# Fitting a minibinder to a bacterial ATP-grasp domain-containing protein

This site on a bacterial ATP-grasp domain-containing protein posed a problem of mixed chemistry: arginines, carboxylates and exposed aromatic rings all had to be accommodated by one 69-residue, two-helix minibinder. Structures and outcomes alike were computed rather than measured, so read every binding effect as a prediction.

Target sequence: MLRPGEDLLQVEERLWLLSAPTGQGTYDFAFDRFFACRRPYVLPESMEVVARVGVWNDYAERYRELAEAGIRLVHTPEQHLQATELPHWYPKLTDLTPRSVWFDERPDAETVERLLGWPVFVKGERQTSRHRKSLSIIEGPEQFRQAMAAYAKDPILHWQRVVCRELRPLRRVEEGAPDRIPSSFEFRTFWWKGQLVGWGPYWWQGTPYTLTPEAQREALGLGREVARRLDVPFLVVDVAQEVSGRWIVIECNDGQESGYAGISPFALWRAILDVERGTGAA

Starting binder and initial lead: MSIEEKIERQKEILEMLEEELEKLEERLAKAEENGDPFSFLDFLDDEIDKTADRISATKDIIKEFKAML

The two are predicted to dock like this:
């Protein structure tokens, strides 16, 4: 039986090891501000580690460097892409998520209209959850052309592939600021080796919302099916309800890079460690 | 470390994170006032969200450690 606090110590030790070899601060804990972790730390033996250090643009190279130092990240580079990149997970989820297309070069409006019609949701392939309504919710070809011109000038988005998705009528929980997309009735779900290890409202800082027991079965059932199909060690699945009551997958992410979205880290890591003890069903 | 020592360490982290959040919010307000590129505004928004997530997580850790006393 786990003692109180023991699980967090193991998490701290793993985060410590990642901070020391890379010099990169951890996402969950600022080890470099409190500990003398500036020197490389070499493990006496190989260790499997969950890296909570934020997004790495060069995951494959970092994976290799850490492996040479005796640190094996829980995800191979292929599993990382499968968990986090839309072009990698979308082909397995076409029946569960909005119809999506992506382009190596910024497309013309006529191509997008033929493939998806209007309105569409538009983003850069690596753009995060904070989208501007004027640049992402596109209702016609002229607005699309204006958005593409803005993307082409943007210091970060100009080099990204453009992703276009069918815009779905999501149930809303809160209107956003004037140029922000309203908060959807959306939940983040966490999966470790196919087992649910945590979940909560995606918009945890706003107006509180939750699930009835029946809606919970539907939302988590969707996340479980995604976890089964993608089959990676640590997966985050964001699900939202349409105004019709149907549940859809909004996005998948690598659990190494994902925020807690207001759920308890203590509960999450305890659940993960319980699965690792082999007492839970695989 | 004792549970009390773990709590005190987490409170120090919480104070640092709350200061960081205030600085990020000031930077965002200034960037908006200056008309900075929307990608920089979105970067600051993401850093704010990440910092808020860490604050919430740290508060939960403190709460759970206190429950062990």
């Amino acid at each position: 039986m786990l003692r109180p606090g023991e699980d967090l110590l193991q998490v701290e030790e793993r985060l410590w090891l990642l901070s020391a070899p890379t010099g990169q601060g951890t996402y969950d804990f600022a080890f470099d501000r409190f500990f003398a972790c500036r020197r490389p730390y070499v493990l006496p033996e190989s260790m499997e580690v969950v890296a909570r250090v934020g997004v790495w643009n060069d995951y494959a190279e970092r994976y290799r460097e850490l492996a040479e130092a005796g640190i094996r990240l829980v995800h191979t580079p292929e599993q990382h892409l499968q968990a986090t990149e839309l072009p990698h997970w979308y082909p397995k989820l076409t029946d569960l998520t909005p119809r999506s297309v992506w382009f190596d070069e910024r497309p013309d409006a006529e191509t997008v209209e033929r493939l998806l019609g209007w309105p569409v949701f538009v983003k850069g392939e690596r753009q995060t959850s904070r989208h501007r309504k004027s640049l992402s919710i596109i209702e016609g070809p002229e607005q699309f052309r204006q958005a593409m011109a803005a993307y082409a000038k943007d210091p970060i988005l100009h080099w990204q592939r453009v992703v276009c998705r069918e815009l779905r009528p999501l149930r809303r929980v809160e209107e956003g600021a004037p140029d922000r997309i309203p908060s959807s009735f959306e939940f983040r779900t966490f999966w470790w080796k196919g087992q649910l290890v945590g979940w909560g409202p995606y918009w945890w800082q706003g107006t509180p919302y939750t699930l009835t027991p029946e809606a919970q079965r539907e939302a988590l059932g969707l996340g479980r099916e995604v976890a089964r199909r993608l089959d990676v060690p640590f997966l985050v699945v964001d699900v939202a309800q349409e105004v019709s009551g149907r549940w859809i997958v909004i996005e998948c992410n690598d659990g190494q890079e994902s925020g807690y979205a207001g759920i308890s880290p203590f509960a999450l890591w305890r659940a993960i460690l319980d699965v690792e003890r082999g007492t839970g069903a695989a | 470390m004792s549970i009390e020592e773990k709590i005190e360490r987490q409170k120090e982290i919480l104070e640092m994170l709350e200061e960081e959040l205030e600085k990020l919010e000031e930077r965002l307000a200034k960037a908006e006032e200056n008309g900075d590129p929307f990608s920089f505004l979105d970067f600051l928004d993401d850093e704010i969200d990440k910092t808020a997530d860490r604050i919430s997580a740290t508060k939960d850790i403190i709460k759970e450690f206190k429950a062990m006393l």

## Mutant 1

With lysine in place of Arg9, asparagine in place of Asp45, glutamine in place of Ala52 and arginine in place of Glu64, the predicted complex was far weaker. The original residues had formed salt bridges with target Glu12 and Arg180 and rested against Trp204 and Phe266. No reliable pose emerged, and no single replacement could be blamed.

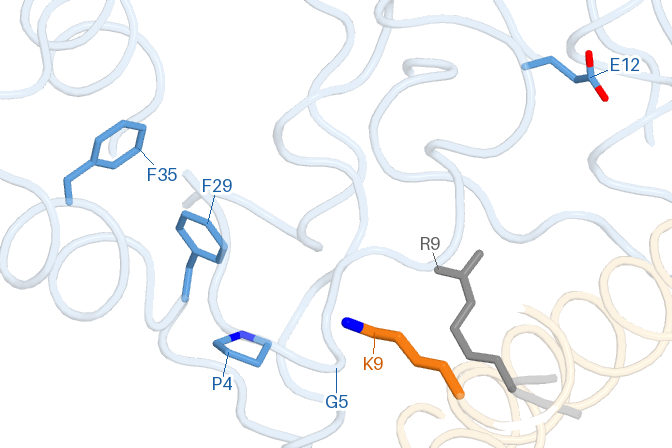
Lysine (orange) in place of Arg9 (gray), with target Glu12, Phe29 and Phe35 (blue). In every panel, a dashed line is a polar contact in that particular model; the description keeps to bonds found in a majority of the models.

## Mutant 2

Valine in place of both Asp49 and Glu64, with aspartate in place of Met68, produced far looser predicted binding than the current lead. The mutant could not be placed with confidence. Plausibly it suffered from losing Asp49's salt bridge to target Arg130, or from carrying a charge where Met68 had touched target Phe266.

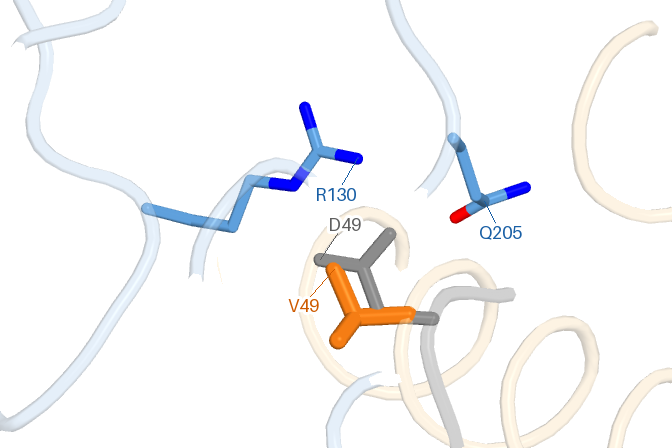
Valine in place of Asp49, with target Arg130 and Gln205.

## Mutant 3

Binding was modelled for alanine in place of Met1, arginine in place of Lys6 and glutamate in place of Lys30, which together helped. Lys6 had lacked a steady partner, whereas Arg6 formed a salt bridge with target Glu12. Guanidinium pairs well with carboxylates, making this the likeliest explanation, since positions 1 and 30 stayed unengaged. This mutant became the current lead.

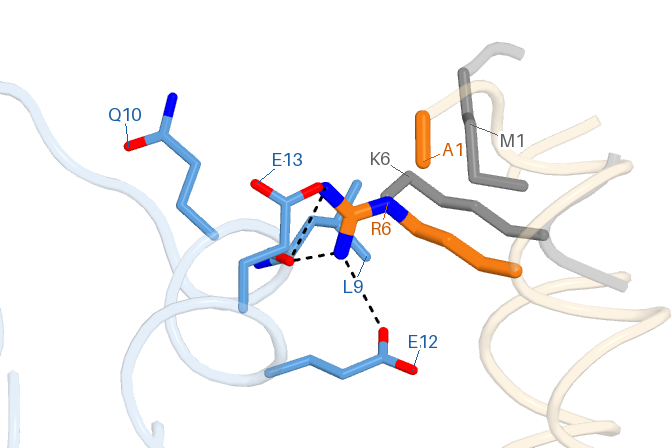
Arginine in place of Lys6 and alanine in place of Met1, with target Leu9, Glu12 and Glu13.

## Mutant 4

Introducing threonine in place of Ser2, asparagine in place of Gln10 and tyrosine in place of Phe65 improved predicted binding. Tyr65 kept the ring contact with target Phe266 and added a hydrogen bond to target Glu12, presumably through its hydroxyl. Position 10 exchanged one glancing contact for another, and position 2 had no steady partner. All three replacements were carried forward.

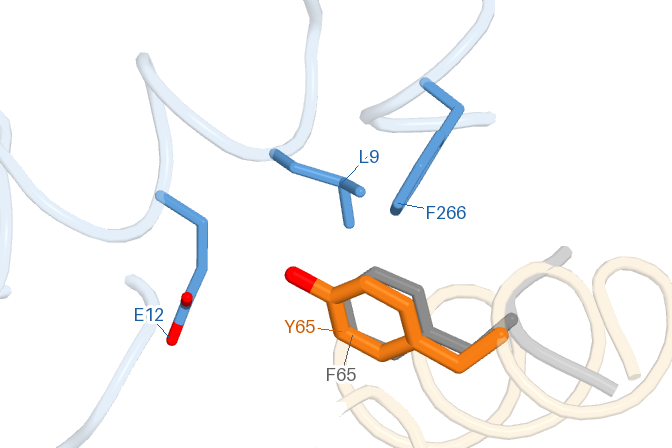
Tyrosine in place of Phe65, with target Leu9, Glu12 and Phe266.

## Mutant 5

If I had to sum up the prediction for glutamate in place of Arg6, serine in place of Glu20, proline in place of Asp45 and tyrosine in place of Asp60, it would be "worse". Position 6 lost its salt bridges to target Glu12 and Glu13, and position 45 its bridge to target Arg180. Proline may also have strained helix 2. Tyr60 hydrogen-bonded to the backbone of target Gly262, but the binder shifted and other contacts broke.

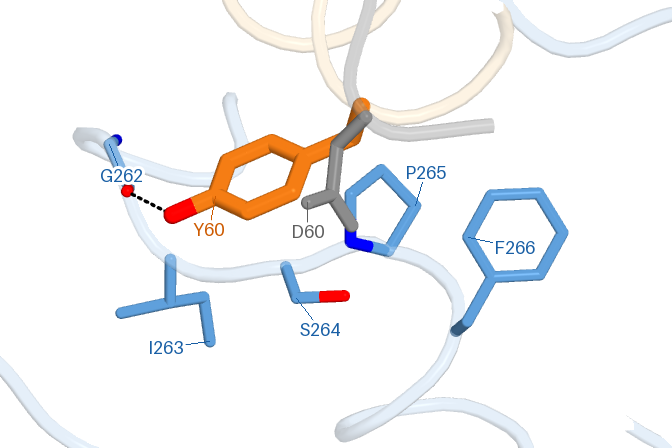
Tyrosine in place of Asp60, with target Gly262 through Phe266.

## Mutant 6

The mutant with isoleucine in place of Phe38, histidine in place of Leu41 and valine in place of Arg54 was expected to bind more weakly than the current lead. The smaller Ile38 still touched target Arg132 and Leu135 but missed Asp154 and Leu157, while Val54 lost hold of target Tyr27. A new hydrogen bond from His41 to target Arg132 apparently could not compensate.

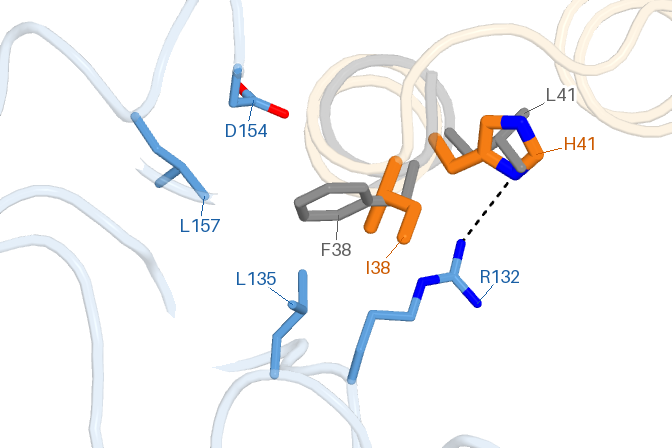
Isoleucine in place of Phe38 and histidine in place of Leu41, with target Arg132, Leu135, Asp154 and Leu157.

## Mutant 7

With lysine in place of Arg6, isoleucine in place of Phe43, leucine in place of Ala57 and histidine in place of Glu64, the modelled complex was much weaker. No dependable pose remained. Ala57 had sat against target Tyr260 and Pro265, where leucine may have been too bulky, and lysine had already failed to hold a salt bridge at position 6.

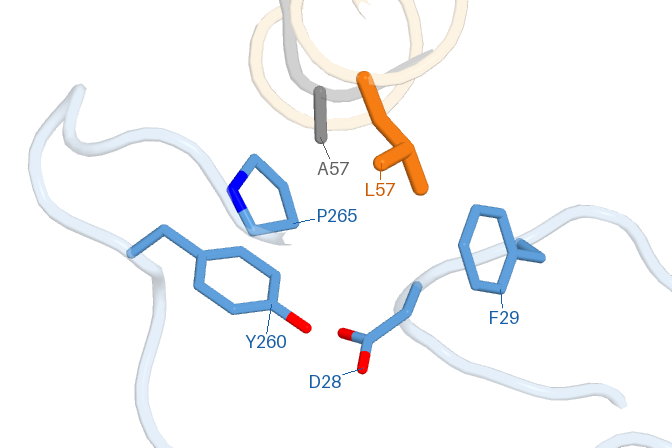
Leucine in place of Ala57, with target Tyr260 and Pro265.

## Mutant 8

Isoleucine in place of Met16, lysine in place of Phe38, glutamate in place of Asp49 and leucine in place of Ala57 produced much looser computed binding. The placement was again uncertain. Possible causes included crowding at position 57 and a charge where Phe38 had met target Leu135 and Leu157.

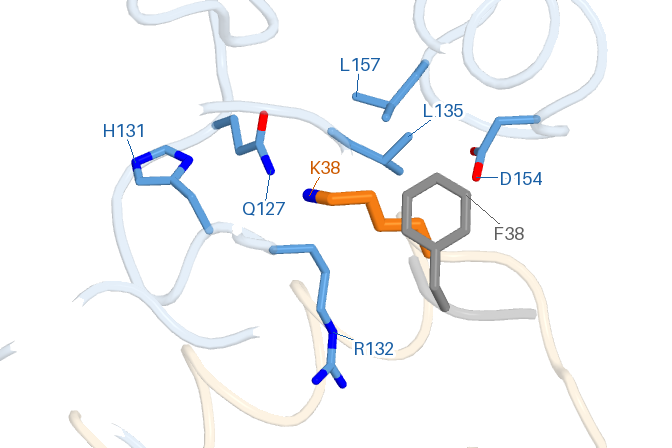
Lysine in place of Phe38, with target Arg132, Leu135 and Leu157.

## Mutant 9

Binding was modelled for threonine in place of Ser39, lysine in place of Asp45 and leucine in place of Asp53, which hurt it badly. Without a trustworthy pose, only the old contacts offered clues. Asp53 had hydrogen-bonded to the backbone of target Tyr260 and Ala261, which a leucine side chain cannot do, and Lys45 reversed a charge that had matched target Arg180.

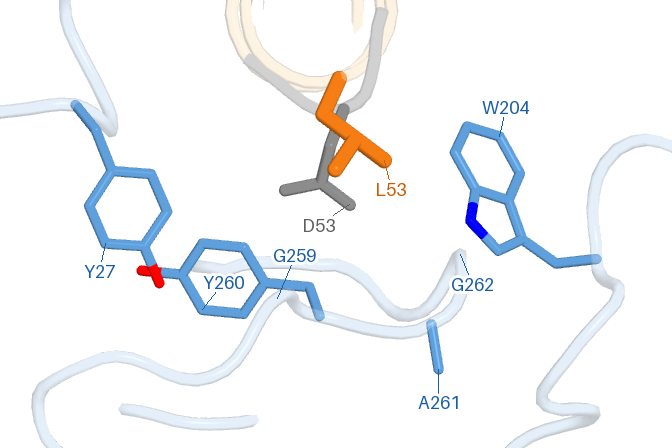
Leucine in place of Asp53, with target Gly259, Tyr260 and Ala261.

## Mutant 10

Introducing phenylalanine in place of Ser39, serine in place of Asp46, leucine in place of Asp49 and isoleucine in place of Tyr65 brought a steep decline in predicted binding. The old side chains had made polar contacts with target Asp154, Thr128, Arg130 and Glu12, respectively. Disturbing them all may explain why no convincing pose appeared.

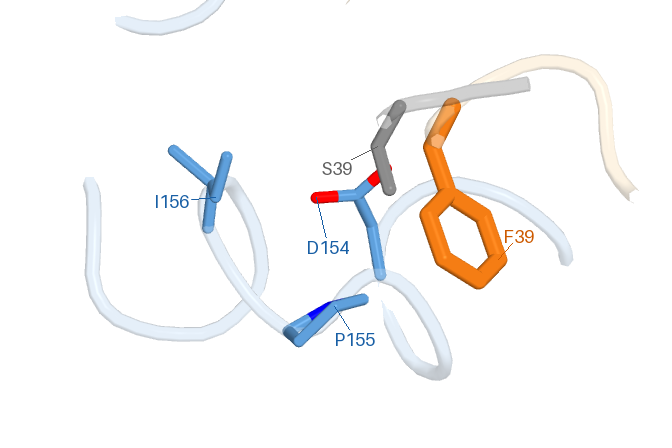
Phenylalanine in place of Ser39, with target Asp154, Pro155 and Ile156.

## Mutant 11

For lysine in place of Ala1, valine in place of Ile13, tyrosine in place of Ser39 and arginine in place of Asp42, my short summary of the prediction was "far worse". Tyr39 lost serine's hydrogen bond to target Asp154. Position 42 abandoned target Arg132 and Arg180 to pair with that aspartate instead. The binder shifted, perhaps pushed by the added bulk and reversed charge.

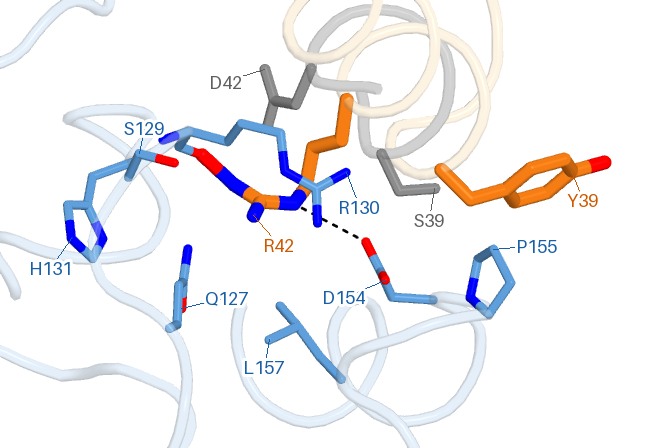
Arginine in place of Asp42 and tyrosine in place of Ser39, with target Asp154, Pro155 and Leu157.

## Mutant 12

The mutant with methionine in place of Ala1, valine in place of Pro37, serine in place of Asp60 and aspartate in place of Glu64 was expected to bind more strongly. The shorter Asp64 stayed against target Phe266 and gained a hydrogen bond to target Ser264. Val37 kept contact with target Pro155, while Ser60 only grazed target Pro265.

Elsewhere, binder Glu32 gained a salt bridge to target Arg132, and binder Phe38 traded some packing for a backbone hydrogen bond to target Asp154. Credit could not be divided, and all four replacements entered the current lead.

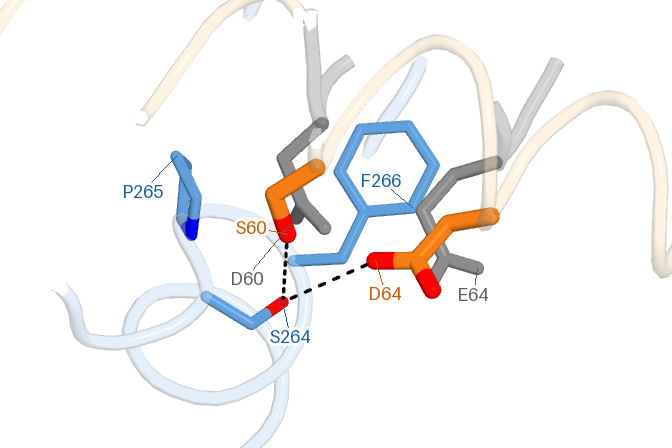
Aspartate in place of Glu64 and serine in place of Asp60, with target Ser264, Pro265 and Phe266.

## Mutant 13

With leucine in place of Ile3 and glutamate in place of both Arg6 and Asp42, the predicted complex was weaker. Glu42 preserved a hydrogen bond to target Gln127, and position 3 remained peripheral. Suspicion therefore fell on Glu6, which, as in mutant 5, forfeited the salt bridges to target Glu12 and Glu13.

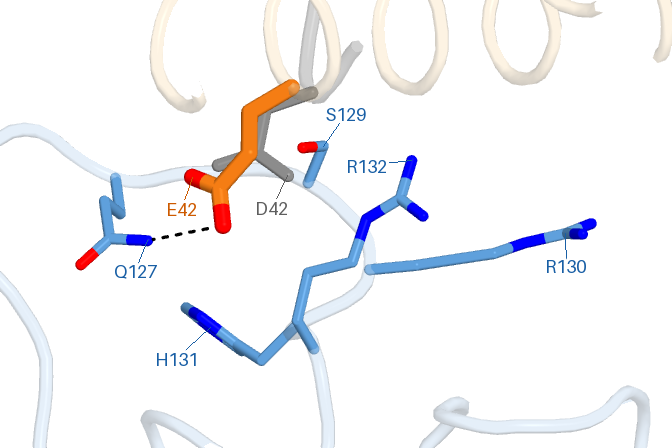
Glutamate in place of Asp42, with target Gln127 and Arg132.

## Mutant 14

In the binder, glutamate in place of Arg9, histidine in place of Glu12 and arginine in place of Glu32 produced far looser predicted binding. Positions 9 and 12 had little contact to lose. Glu32, however, had bridged target Arg132 and Arg180, and Arg32 now sat close to the latter, suggesting repulsion.

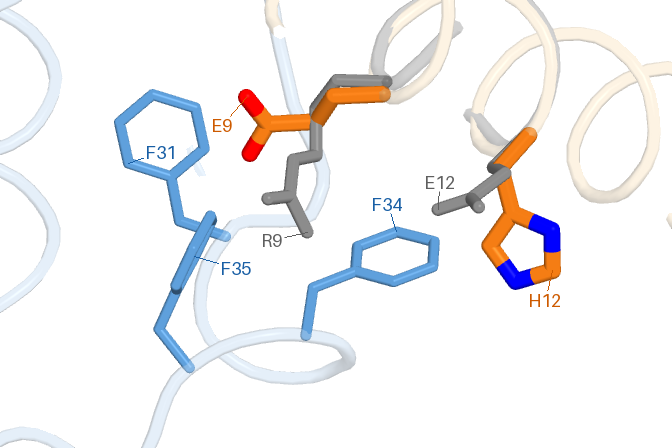
Glutamate in place of Arg9 and histidine in place of binder Glu12, with target Phe31, Phe34 and Phe35.

## Mutant 15

Binding was modelled for isoleucine in place of binder Glu12, methionine in place of Ile13 and glutamate in place of Asp49, which neither helped nor hurt appreciably. Glu49 retained the salt bridge to target Arg130. Ile12 reached target Phe34, and Met13 added target Phe29 and Ala30. The contacts did not explain why this extra packing brought no gain, and the current lead stood.

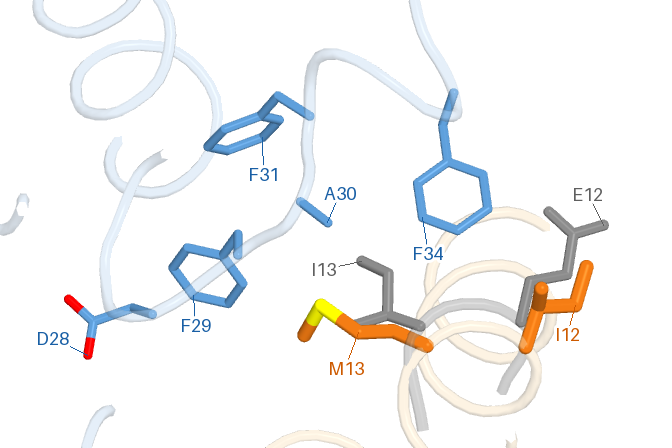
Methionine in place of Ile13 and isoleucine in place of binder Glu12, with target Phe29, Ala30 and Phe34.

## What this target wanted

The best design was mutant 12, built on mutants 3 and 4 and predicted to bind far better than the start.

Its sequence: MTIEERIERNKEILEMLEEELEKLEERLAEAEENGDVFSFLDFLDDEIDKTADRISATKSIIKDYKAML

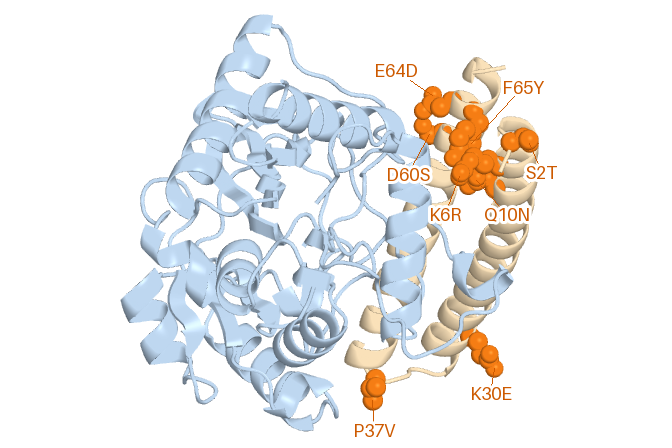
The final complex, with the target pale blue, the binder pale orange and side chains differing from the start as orange spheres.

Because replacements always came in groups, individual preferences remained inferences. The predictions favored acids at binder positions 32, 45 and 49, facing target Arg130, Arg132 and Arg180, and arginine at 6, facing target Glu12 and Glu13. They also favored aromatic rings at 38 and 65, with tyrosine at 65 supplying both packing and a hydrogen bond. Short polar side chains suited 39, 53 and 64, which hydrogen-bonded to target Asp154, the Tyr260–Ala261 backbone and Ser264, respectively.

The predictions argued against reversing charges at 6, 32, 42 or 45, adding bulk at 39 or 57, and trading the acids at 49 or 53 for hydrocarbon.